# Minibinder contacts on a Bacillales phage tail assembly protein

The site on this phage tail assembly protein from Bacillales poses a mixed chemical problem. A small nonpolar patch of phenylalanine, valine and proline lies among acidic and basic side chains, with an alanine-rich helix nearby. A binder has to cover exposed hydrocarbon while accommodating charges of both signs.

Target sequence: MTENKNIFKLSKSVNFDGKEYTELTLAFGELTGSDILAAEAQYLGTGGQPTVLETSKRFQAITAAKVAKVPVELIYQLSAKDFSKITMQVQNFLLA

Starting minibinder, 94 residues: DIQDTEEFRRALYRMRRRVEAALGEEEGELVYDALYYGLYTARDRAPGMAAIRRILRDPERRRKFYRLLRRFLREAGVSAEEFARYFRRIERAQ

Here is the predicted structure of the unmutated complex.
């Protein structure tokens, strides 16, 4: 079996709550519609504006956090390069 | 009433890691899903609530869980009374 294709290696590690992260697991294939609805509810409940959610970087970050099973604050703490790559993966997943 | 703050999210994530270490990786994941997404009614929380019920049925696991829960509440700045109301709301949403 190939090395886990769900692994997203960070170009710059992140220290979050005392733990060093060098990669995240983004198993998009495990998401359900319920997971997307939960991400939408979180987005709206934390001040997100009703808009085209699939292209919102904030919604994409919330979705990435749910996929990786981490708090969204970890996603926001990523380097801009890693953040951009992860949110683009989410956008591609949602629009595919 | 409990708000979805950064403080709450971080404290709950720390609790998840502690539950994983003490009770099992699956238990930590399910407890996190139940307690975090209980702020939002958009998701079926039955697996996480079932995991909590299984933990509470076993005296040793229940004791560990309550110890971790007390630590979480302290870190999150959430009173036991606030959490009890929150938890009952999650239970009713099933």
């Amino acid at each position: 079996m190939t090395e886990n294709k769900n692994i997203f290696k960070l170009s710059k590690s992140v220290n979050f709550d005392g733990k060093e992260y060098t990669e995240l697991t983004l198993a998009f294939g495990e998401l359900t519609g319920s997971d997307i609805l939960a991400a939408e509810a979180q987005y709206l409940g934390t001040g997100g504006q009703p808009t085209v959610l699939e292209t919102s970087k904030r919604f994409q970050a919330i979705t990435a956090a749910k996929v990786a099973k981490v708090p969204v604050e970890l996603i926001y703490q990523l380097s801009a390069k890693d953040f951009s790559k992860i949110t683009m993966q989410v956008q591609n997943f949602l629009l595919a | 009433d409990i708000q979805d703050t950064e403080e709450f999210r971080r404290a709950l994530y720390r609790m998840r890691r502690r539950v994983e270490a003490a009770l099992g990786e699956e238990e930590g994941e399910l407890v996190y899903d139940a307690l975090y997404y209980g702020l939002y009614t958009a998701r079926d929380r039955a697996p996480g609530m079932a995991a909590i019920r299984r933990i509470l049925r076993d005296p040793e696991r229940r004791r560990k869980f309550y110890r971790l829960l007390r630590r979480f509440l302290r870190e999150a700045g959430v009173s036991a009374e606030e959490f009890a109301r929150y938890f009952r709301r999650i239970e009713r949403a099933q």

All structures and outcomes here are a model's predictions, plausible but untested by experiment. Each mutant is built on the incumbent, the best design so far, and compared with it. Edits are always in the binder, and target residues are labelled as such.

## The nonpolar patch and the helix 2 face

The first mutant carries E6R, Y13Q and Y37Q. Bottom line: much poorer predicted binding. In the starting design, Y13 on helix 1 lies against the target's F16, V70 and P71 and hydrogen-bonds to its Y21, while Y37 on helix 2 touches target A38 and K66. E6R could relieve a repulsion with target E73, but the glutamines give up both aromatic rings, a plausible reason why the model cannot place this mutant reliably.

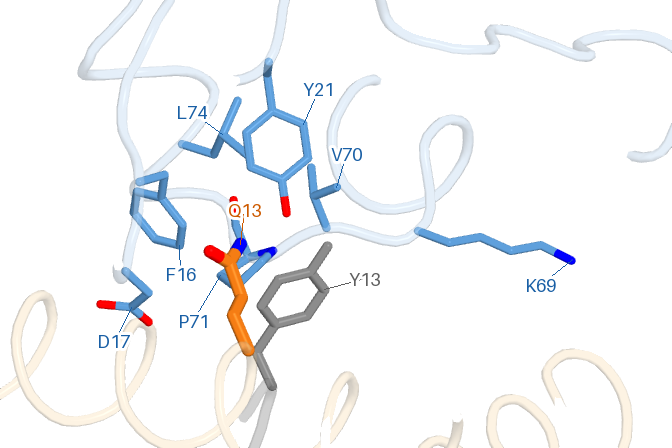
Y13Q overlaid on the earlier design's pose near target F16, Y21, V70 and P71, with the old side chain gray, the new one orange and target residues blue. Here and below, any dashes link polar atoms that lie close in one sampled model; the text goes by what most predictions agree on, which may be fewer bonds.

The E29N, Y32R and Y40K mutant, set against the incumbent, is predicted to be a far weaker binder. E29 on helix 2 forms a salt bridge with target K69, Y32 grazes target V70 and P71, and Y40 rests on target A41 and Q42. The edits remove that charge pair and put cations beside uncharged surface. Either change could explain why no dependable pose emerges.

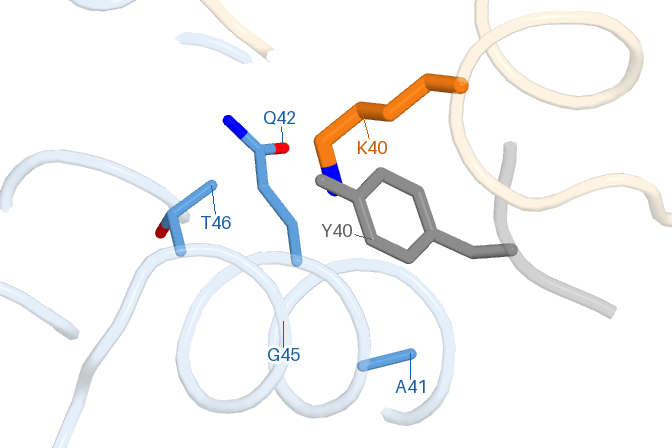
Y40K overlaid on the earlier design's pose, with target A41, Q42, G45 and T46.

Next come R16A, Y32W and V78I, and their expected effect on affinity is strongly beneficial. Where tyrosine hardly reaches the patch, W32 lies against target K69, V70 and P71. A16 gives up the arginine's packing on target K69 and its hydrogen bond to that backbone, and loop position 78 has no lasting target contact before or after. The broader indole ring is the likeliest source of the gain, though it is not tested alone. This mutant becomes the incumbent, with all three edits carried forward.

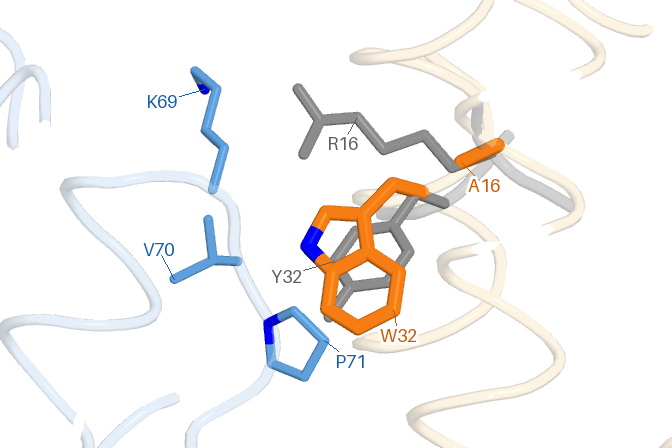
Y32W and R16A with target K69, V70 and P71.

## The charged rim

The bottom line on R17D, E29D and T41Y is a large predicted loss of binding. In the incumbent, R17 on helix 1 leans on target K19 despite their like charges, E29 lies along target K69, and loop residue T41 just brushes target A38. Aspartate looks a sensible partner for lysine, yet the mutant has no trustworthy pose. The short aspartates may lack reach, or tyrosine may crowd the loop. The incumbent stays.

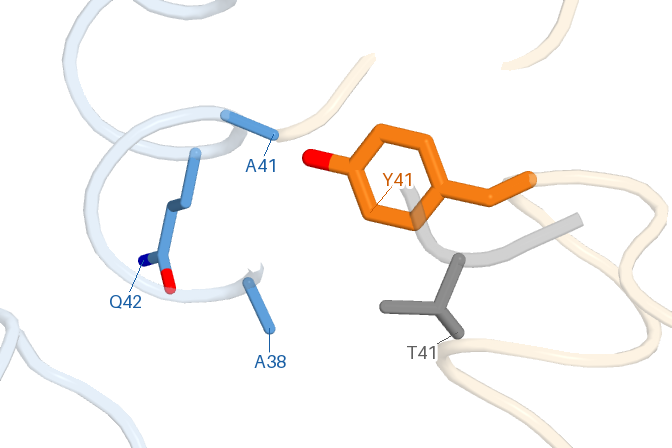
T41Y overlaid on the earlier design's pose, with target A38, A41 and Q42.

With R10K, Y13L and R14E, the design is modelled as a much weaker binder than the incumbent. R10 and R14 both form salt bridges with target D17, and R10 also lies on target F16. Lysine keeps the charge at 10, but glutamate at 14 would face another acid, and leucine lacks the flat ring of Y13. Helix 1 plausibly loses both charge and shape complementarity, and the docking becomes uncertain.

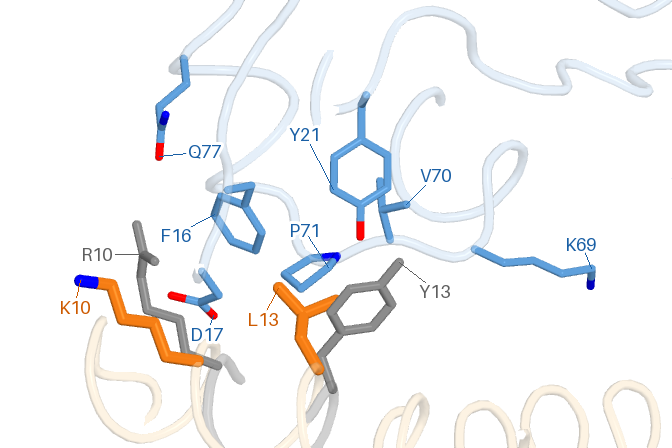
Y13L and R10K overlaid on the earlier design's pose, with target F16, D17, Y21, V70 and P71.

For R17Q, D33Q and Y40F, the computed effect on affinity is strongly detrimental. The edits neutralize the arginine beside target K19, remove the salt bridge from D33 on helix 2 to target K66, and take the hydroxyl off the ring covering target A41 and Q42. Each is modest, yet no convincing complex forms, and the old contacts do not single out a cause.

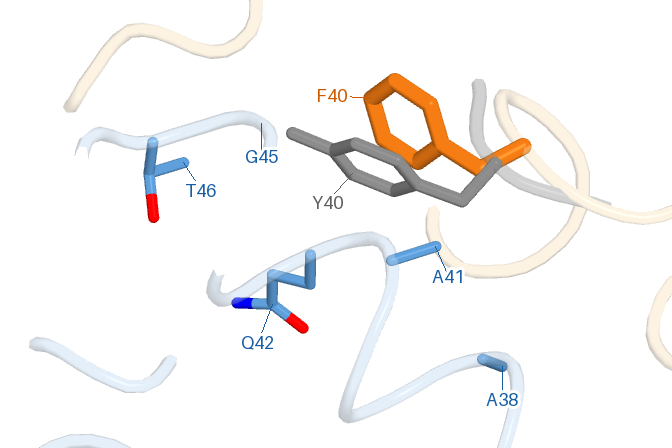
Y40F overlaid on the earlier design's pose, with target A38, A41 and Q42.

## Helix 1 and the target's loops

Y13R, W32R and R67E come out with far poorer predicted binding. Y13 and W32 share the job of covering target V70 and P71, while R67 on helix 4 makes no persistent target contact. Two arginines would bring positive charge onto nonpolar surface next to target K69. Burying those charges is probably costly, and the model settles on no pose.

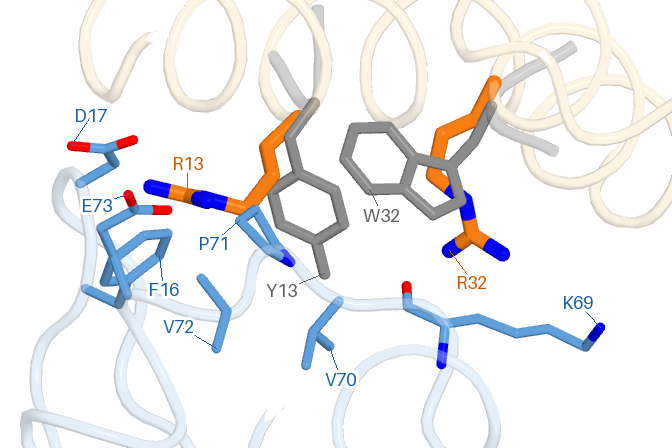
Y13R and W32R overlaid on the earlier design's pose, with target F16, K69, V70 and P71.

The E6I, R17M and Y37L mutant is expected to bind much more weakly than the incumbent. Its first two edits remove like-charge pairings, E6 with target E73 and R17 with target K19, and the third replaces the ring against target K66. No reliable pose results. Those apparent repulsions may cost little at a solvated edge, or the loss of Y37 may outweigh any relief.

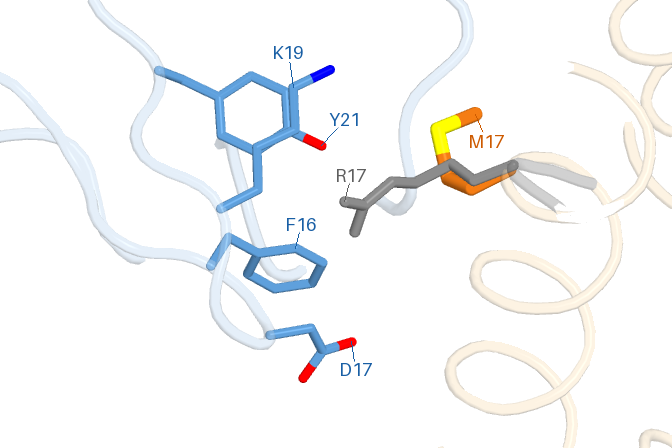
R17M overlaid on the earlier design's pose, with target F16, D17, K19 and Y21.

The predicted effect of R10L, Y13F and R17D on affinity is sharply detrimental. Leucine cannot keep the R10 salt bridge to target D17, phenylalanine retains the ring but not the hydrogen bond to target Y21, and position 17 reverses charge beside target K19. The mutant cannot be placed with confidence. Stripping positive charge from a helix that faces target D17 is one possible reason.

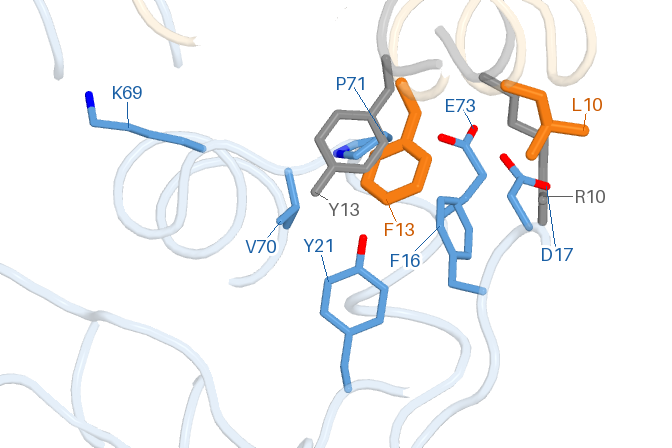
Y13F and R10L overlaid on the earlier design's pose, with target F16, D17, Y21, V70 and P71.

## The helix 2 tyrosines

Bottom line on E29A, Y37D and Y40F: predicted binding is much poorer. Alanine removes most of the side chain lying along target K69, and aspartate offers target K66 a charge in place of a broad ring. Helix 2 probably loses packing, and its placement becomes unreliable. Y40F appears again, but with other edits, so the value of the Y40 hydroxyl remains unknown.

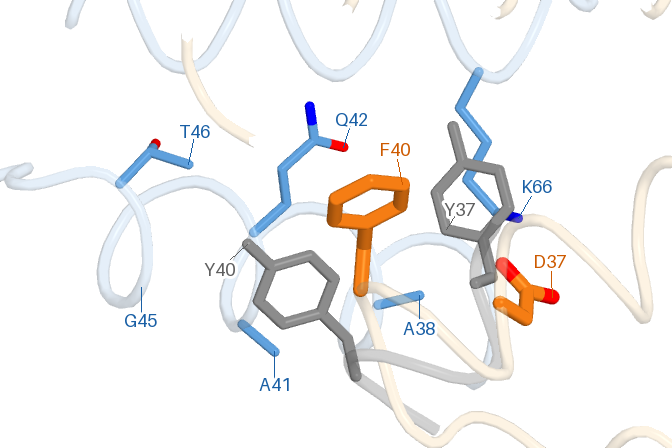
Y40F and Y37D overlaid on the earlier design's pose, with target A38, A41, Q42 and K66.

Against the incumbent, the mutant with E6I, Y13L and Y40Q is a far weaker binder in the model. It replaces the acid beside target E73 and removes rings from two separate areas, the patch around target F16 and the helix bearing target A41 and Q42. No firm pose is found. Leucine keeps position 13 nonpolar, which hints that shape matters too, though the accompanying edits blur the inference.

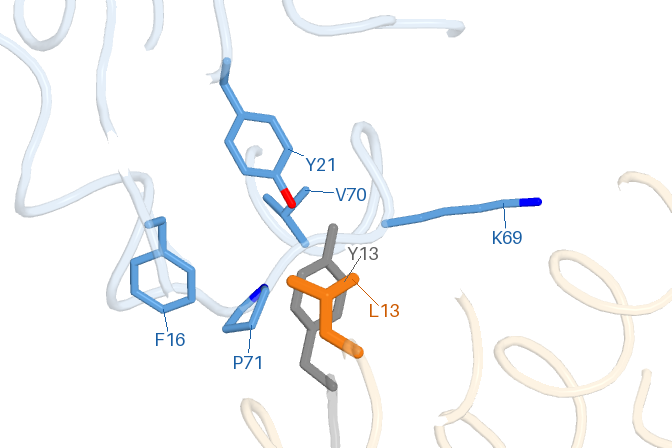
Y13L with target F16, Y21, K69, V70 and P71.

R9K, Y37L and Y40I have a strongly detrimental expected effect on affinity. R9 on helix 1 lies against target E73 and forms a salt bridge with it, which lysine could in principle preserve. The branched replacements for Y37 and Y40 are shorter than tyrosine and may fail to reach target K66, A41 and Q42. With the pose unresolved, that remains conjecture.

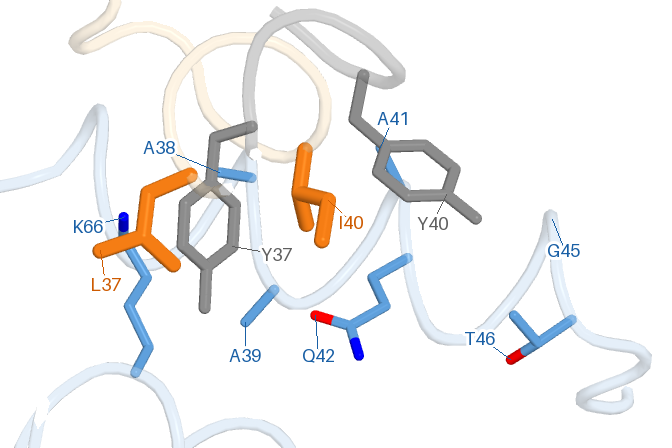
Y40I and Y37L overlaid on the earlier design's pose, with target A38, A41, Q42 and K66.

## Position 10 and the polar edges

For R9N, R10L and Y40E, the bottom line is far poorer predicted binding. Here the binder docks in a shifted position. The salt bridges from R9 to target E73 and R10 to target D17 disappear. N9 instead hydrogen-bonds to target Q42, L10 lies on target F16, P71 and E73, and E40 leaves target A41 and Q42 for a backbone hydrogen bond with target D35.

D4 and E6 find new contacts on the target helix, but Y13 loses target V70 and E29 loses target K69. The arginines may help hold helix 1 in register, and the new contacts evidently do not compensate.

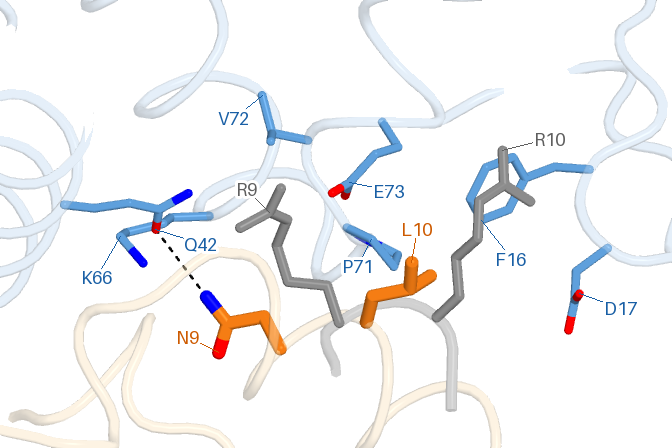
R10L and R9N with target F16, D17, Q42, P71 and E73.

The R10H, R17G and D33S mutant is computed to be much weaker than the incumbent. Mostly neutral histidine is a poor substitute in the salt bridge to target D17, glycine leaves nothing to rest on target K19, and serine cannot pair charges with target K66. Glycine may also loosen helix 1. The model offers no credible complex in which to separate these effects.

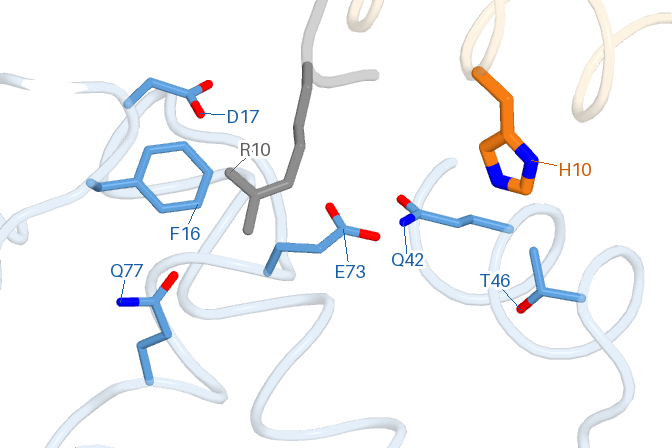
R10H overlaid on the earlier design's pose, with target F16, D17 and E73.

Effect on affinity of W32Y, D44E and A76S: predicted to be strongly detrimental. Position 32 returns to tyrosine, D44 on helix 3 only skims target S34, and A76 on helix 4 has no stable target contact. Since the other edits are peripheral, the lack of a secure pose points toward the loss of tryptophan from target K69, V70 and P71, without proving it.

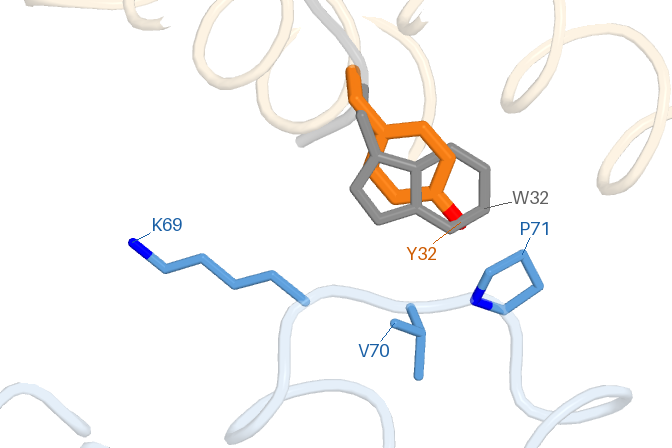
W32Y with target K69, V70 and P71.

R10H, Y37E and Y40E together give much poorer modelled binding. The contacts look reasonable: H10 stays on target F16 and hydrogen-bonds to target D17, E37 forms a salt bridge with target K66, and E40 still touches target A41. However, D33 switches its salt bridge from target K66 to K69, and both Y36 and position 40 lose their packing on target Q42. The new polar contacts seem not to repay the loss of two rings and the R10 salt bridge.

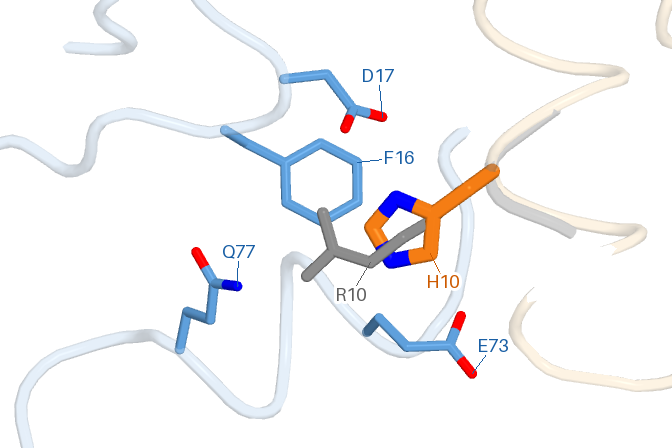
R10H with target F16, D17, E73 and Q77.

## The patch and its helix 3 flank

The mutant with Y13F, D33Q and Y66E is predicted to be a stronger binder than the incumbent. F13 keeps target F16, V70 and P71 and now packs against target Y21 instead of hydrogen-bonding to it. Q33 trades the salt bridge with target K66 for packing on target K69, and E29 regains its salt bridge to K69. Position 66 makes no lasting target contact in either form.

A better fit around the patch and target K69 is plausible, but no edit can be credited alone. Y13F and D33Q each appeared earlier in mutants predicted to be far weaker, so context matters. All three edits carry forward in the new incumbent.

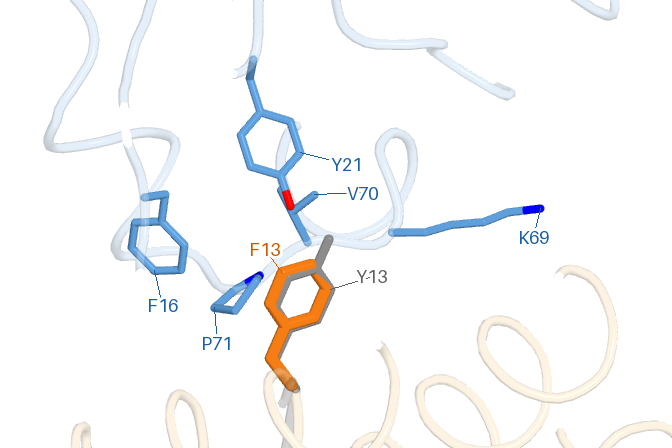
Y13F with target F16, Y21, K69, V70 and P71.

R17D, W32M and R45Y are expected to be highly detrimental to affinity. In the current incumbent, R17 hydrogen-bonds to the backbone of target F16 and D17, and R45 on helix 3 forms a salt bridge with target D35. Aspartate cannot donate those hydrogen bonds, tyrosine has no charge, and flexible methionine lacks the flat face of W32. Any of these could account for the absence of a well-defined pose.

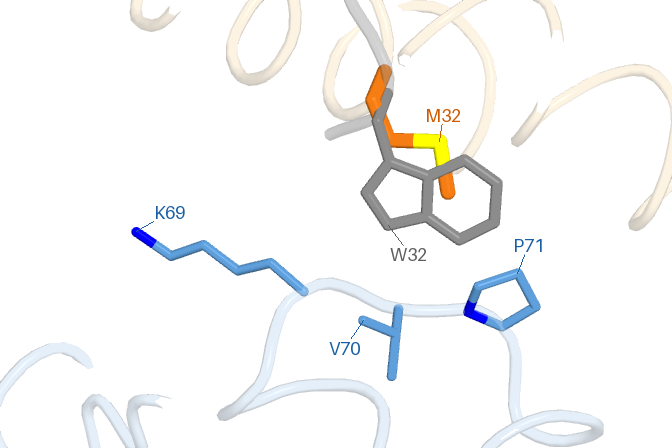
W32M overlaid on the earlier design's pose, with target K69, V70 and P71.

Bottom line on W32R, D44E and R45G: far poorer binding is predicted. R32 still lies along target K69 but loses target V70 and P71. E44 scarcely reaches target S34, on which D44 packs, and G45 gives up the salt bridge to target D35. Uncovering part of the patch while loosening helix 3 probably explains the drop, and the incumbent stays.

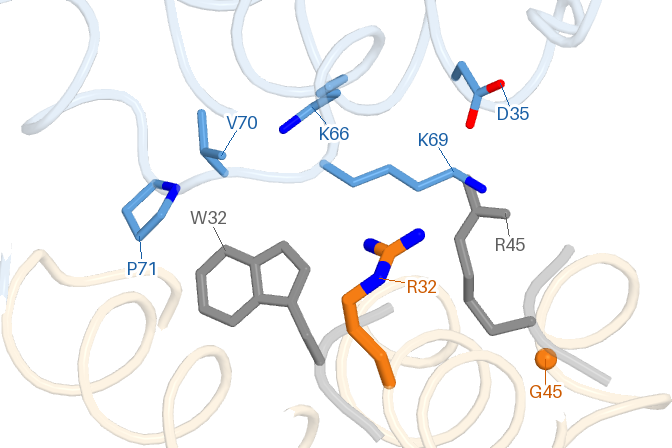
W32R and R45G with target D35, K66, K69, V70 and P71.

## The assembled interface

The best design overall carries Y13F, R16A, Y32W, D33Q, Y66E and V78I. It is predicted to bind far better than the starting design, with a confidently modelled interface.

Final sequence: DIQDTEEFRRALFRMARRVEAALGEEEGELVWQALYYGLYTARDRAPGMAAIRRILRDPERRRKFERLLRRFLREAGISAEEFARYFRRIERAQ

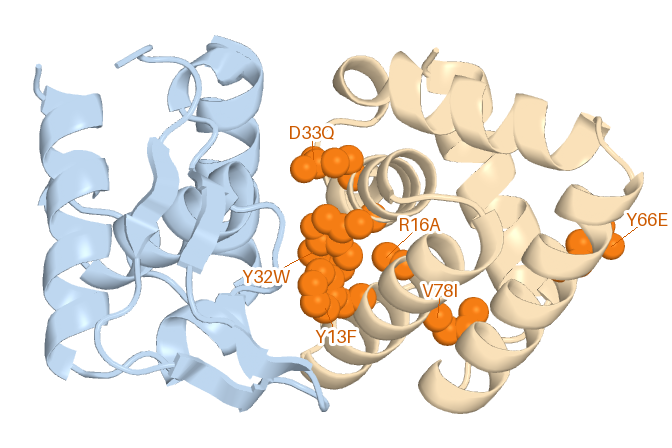
The final complex, with the target pale blue, the binder pale orange and side chains that differ from the start as orange spheres.

## What this target wants

The predictions favor aromatic cover on the patch: phenylalanine at binder position 13 against target F16, Y21, V70 and P71, and tryptophan at 32 across target K69, V70 and P71. Along helix 2, they favor keeping Y36 on target Q42, Y37 on target K66, and Y40 on target A38, A41 and Q42.

At the rim, the favored design uses long polar side chains. R9 pairs with target E73, R10 and R14 with target D17, and R45 with target D35, while R17 reaches the backbone of target F16 and D17. E29 and Q33 meet target K69.

The predictions argue against charged or nonaromatic residues at 13 and 32, against replacing the rings at 37 and 40, and against sacrificing the helix 1 arginines. No mutant that removes the like-charge pairing at 6 or 17 is predicted to gain. Every mutant combines three edits, so these preferences are firmer as a pattern than at any single position.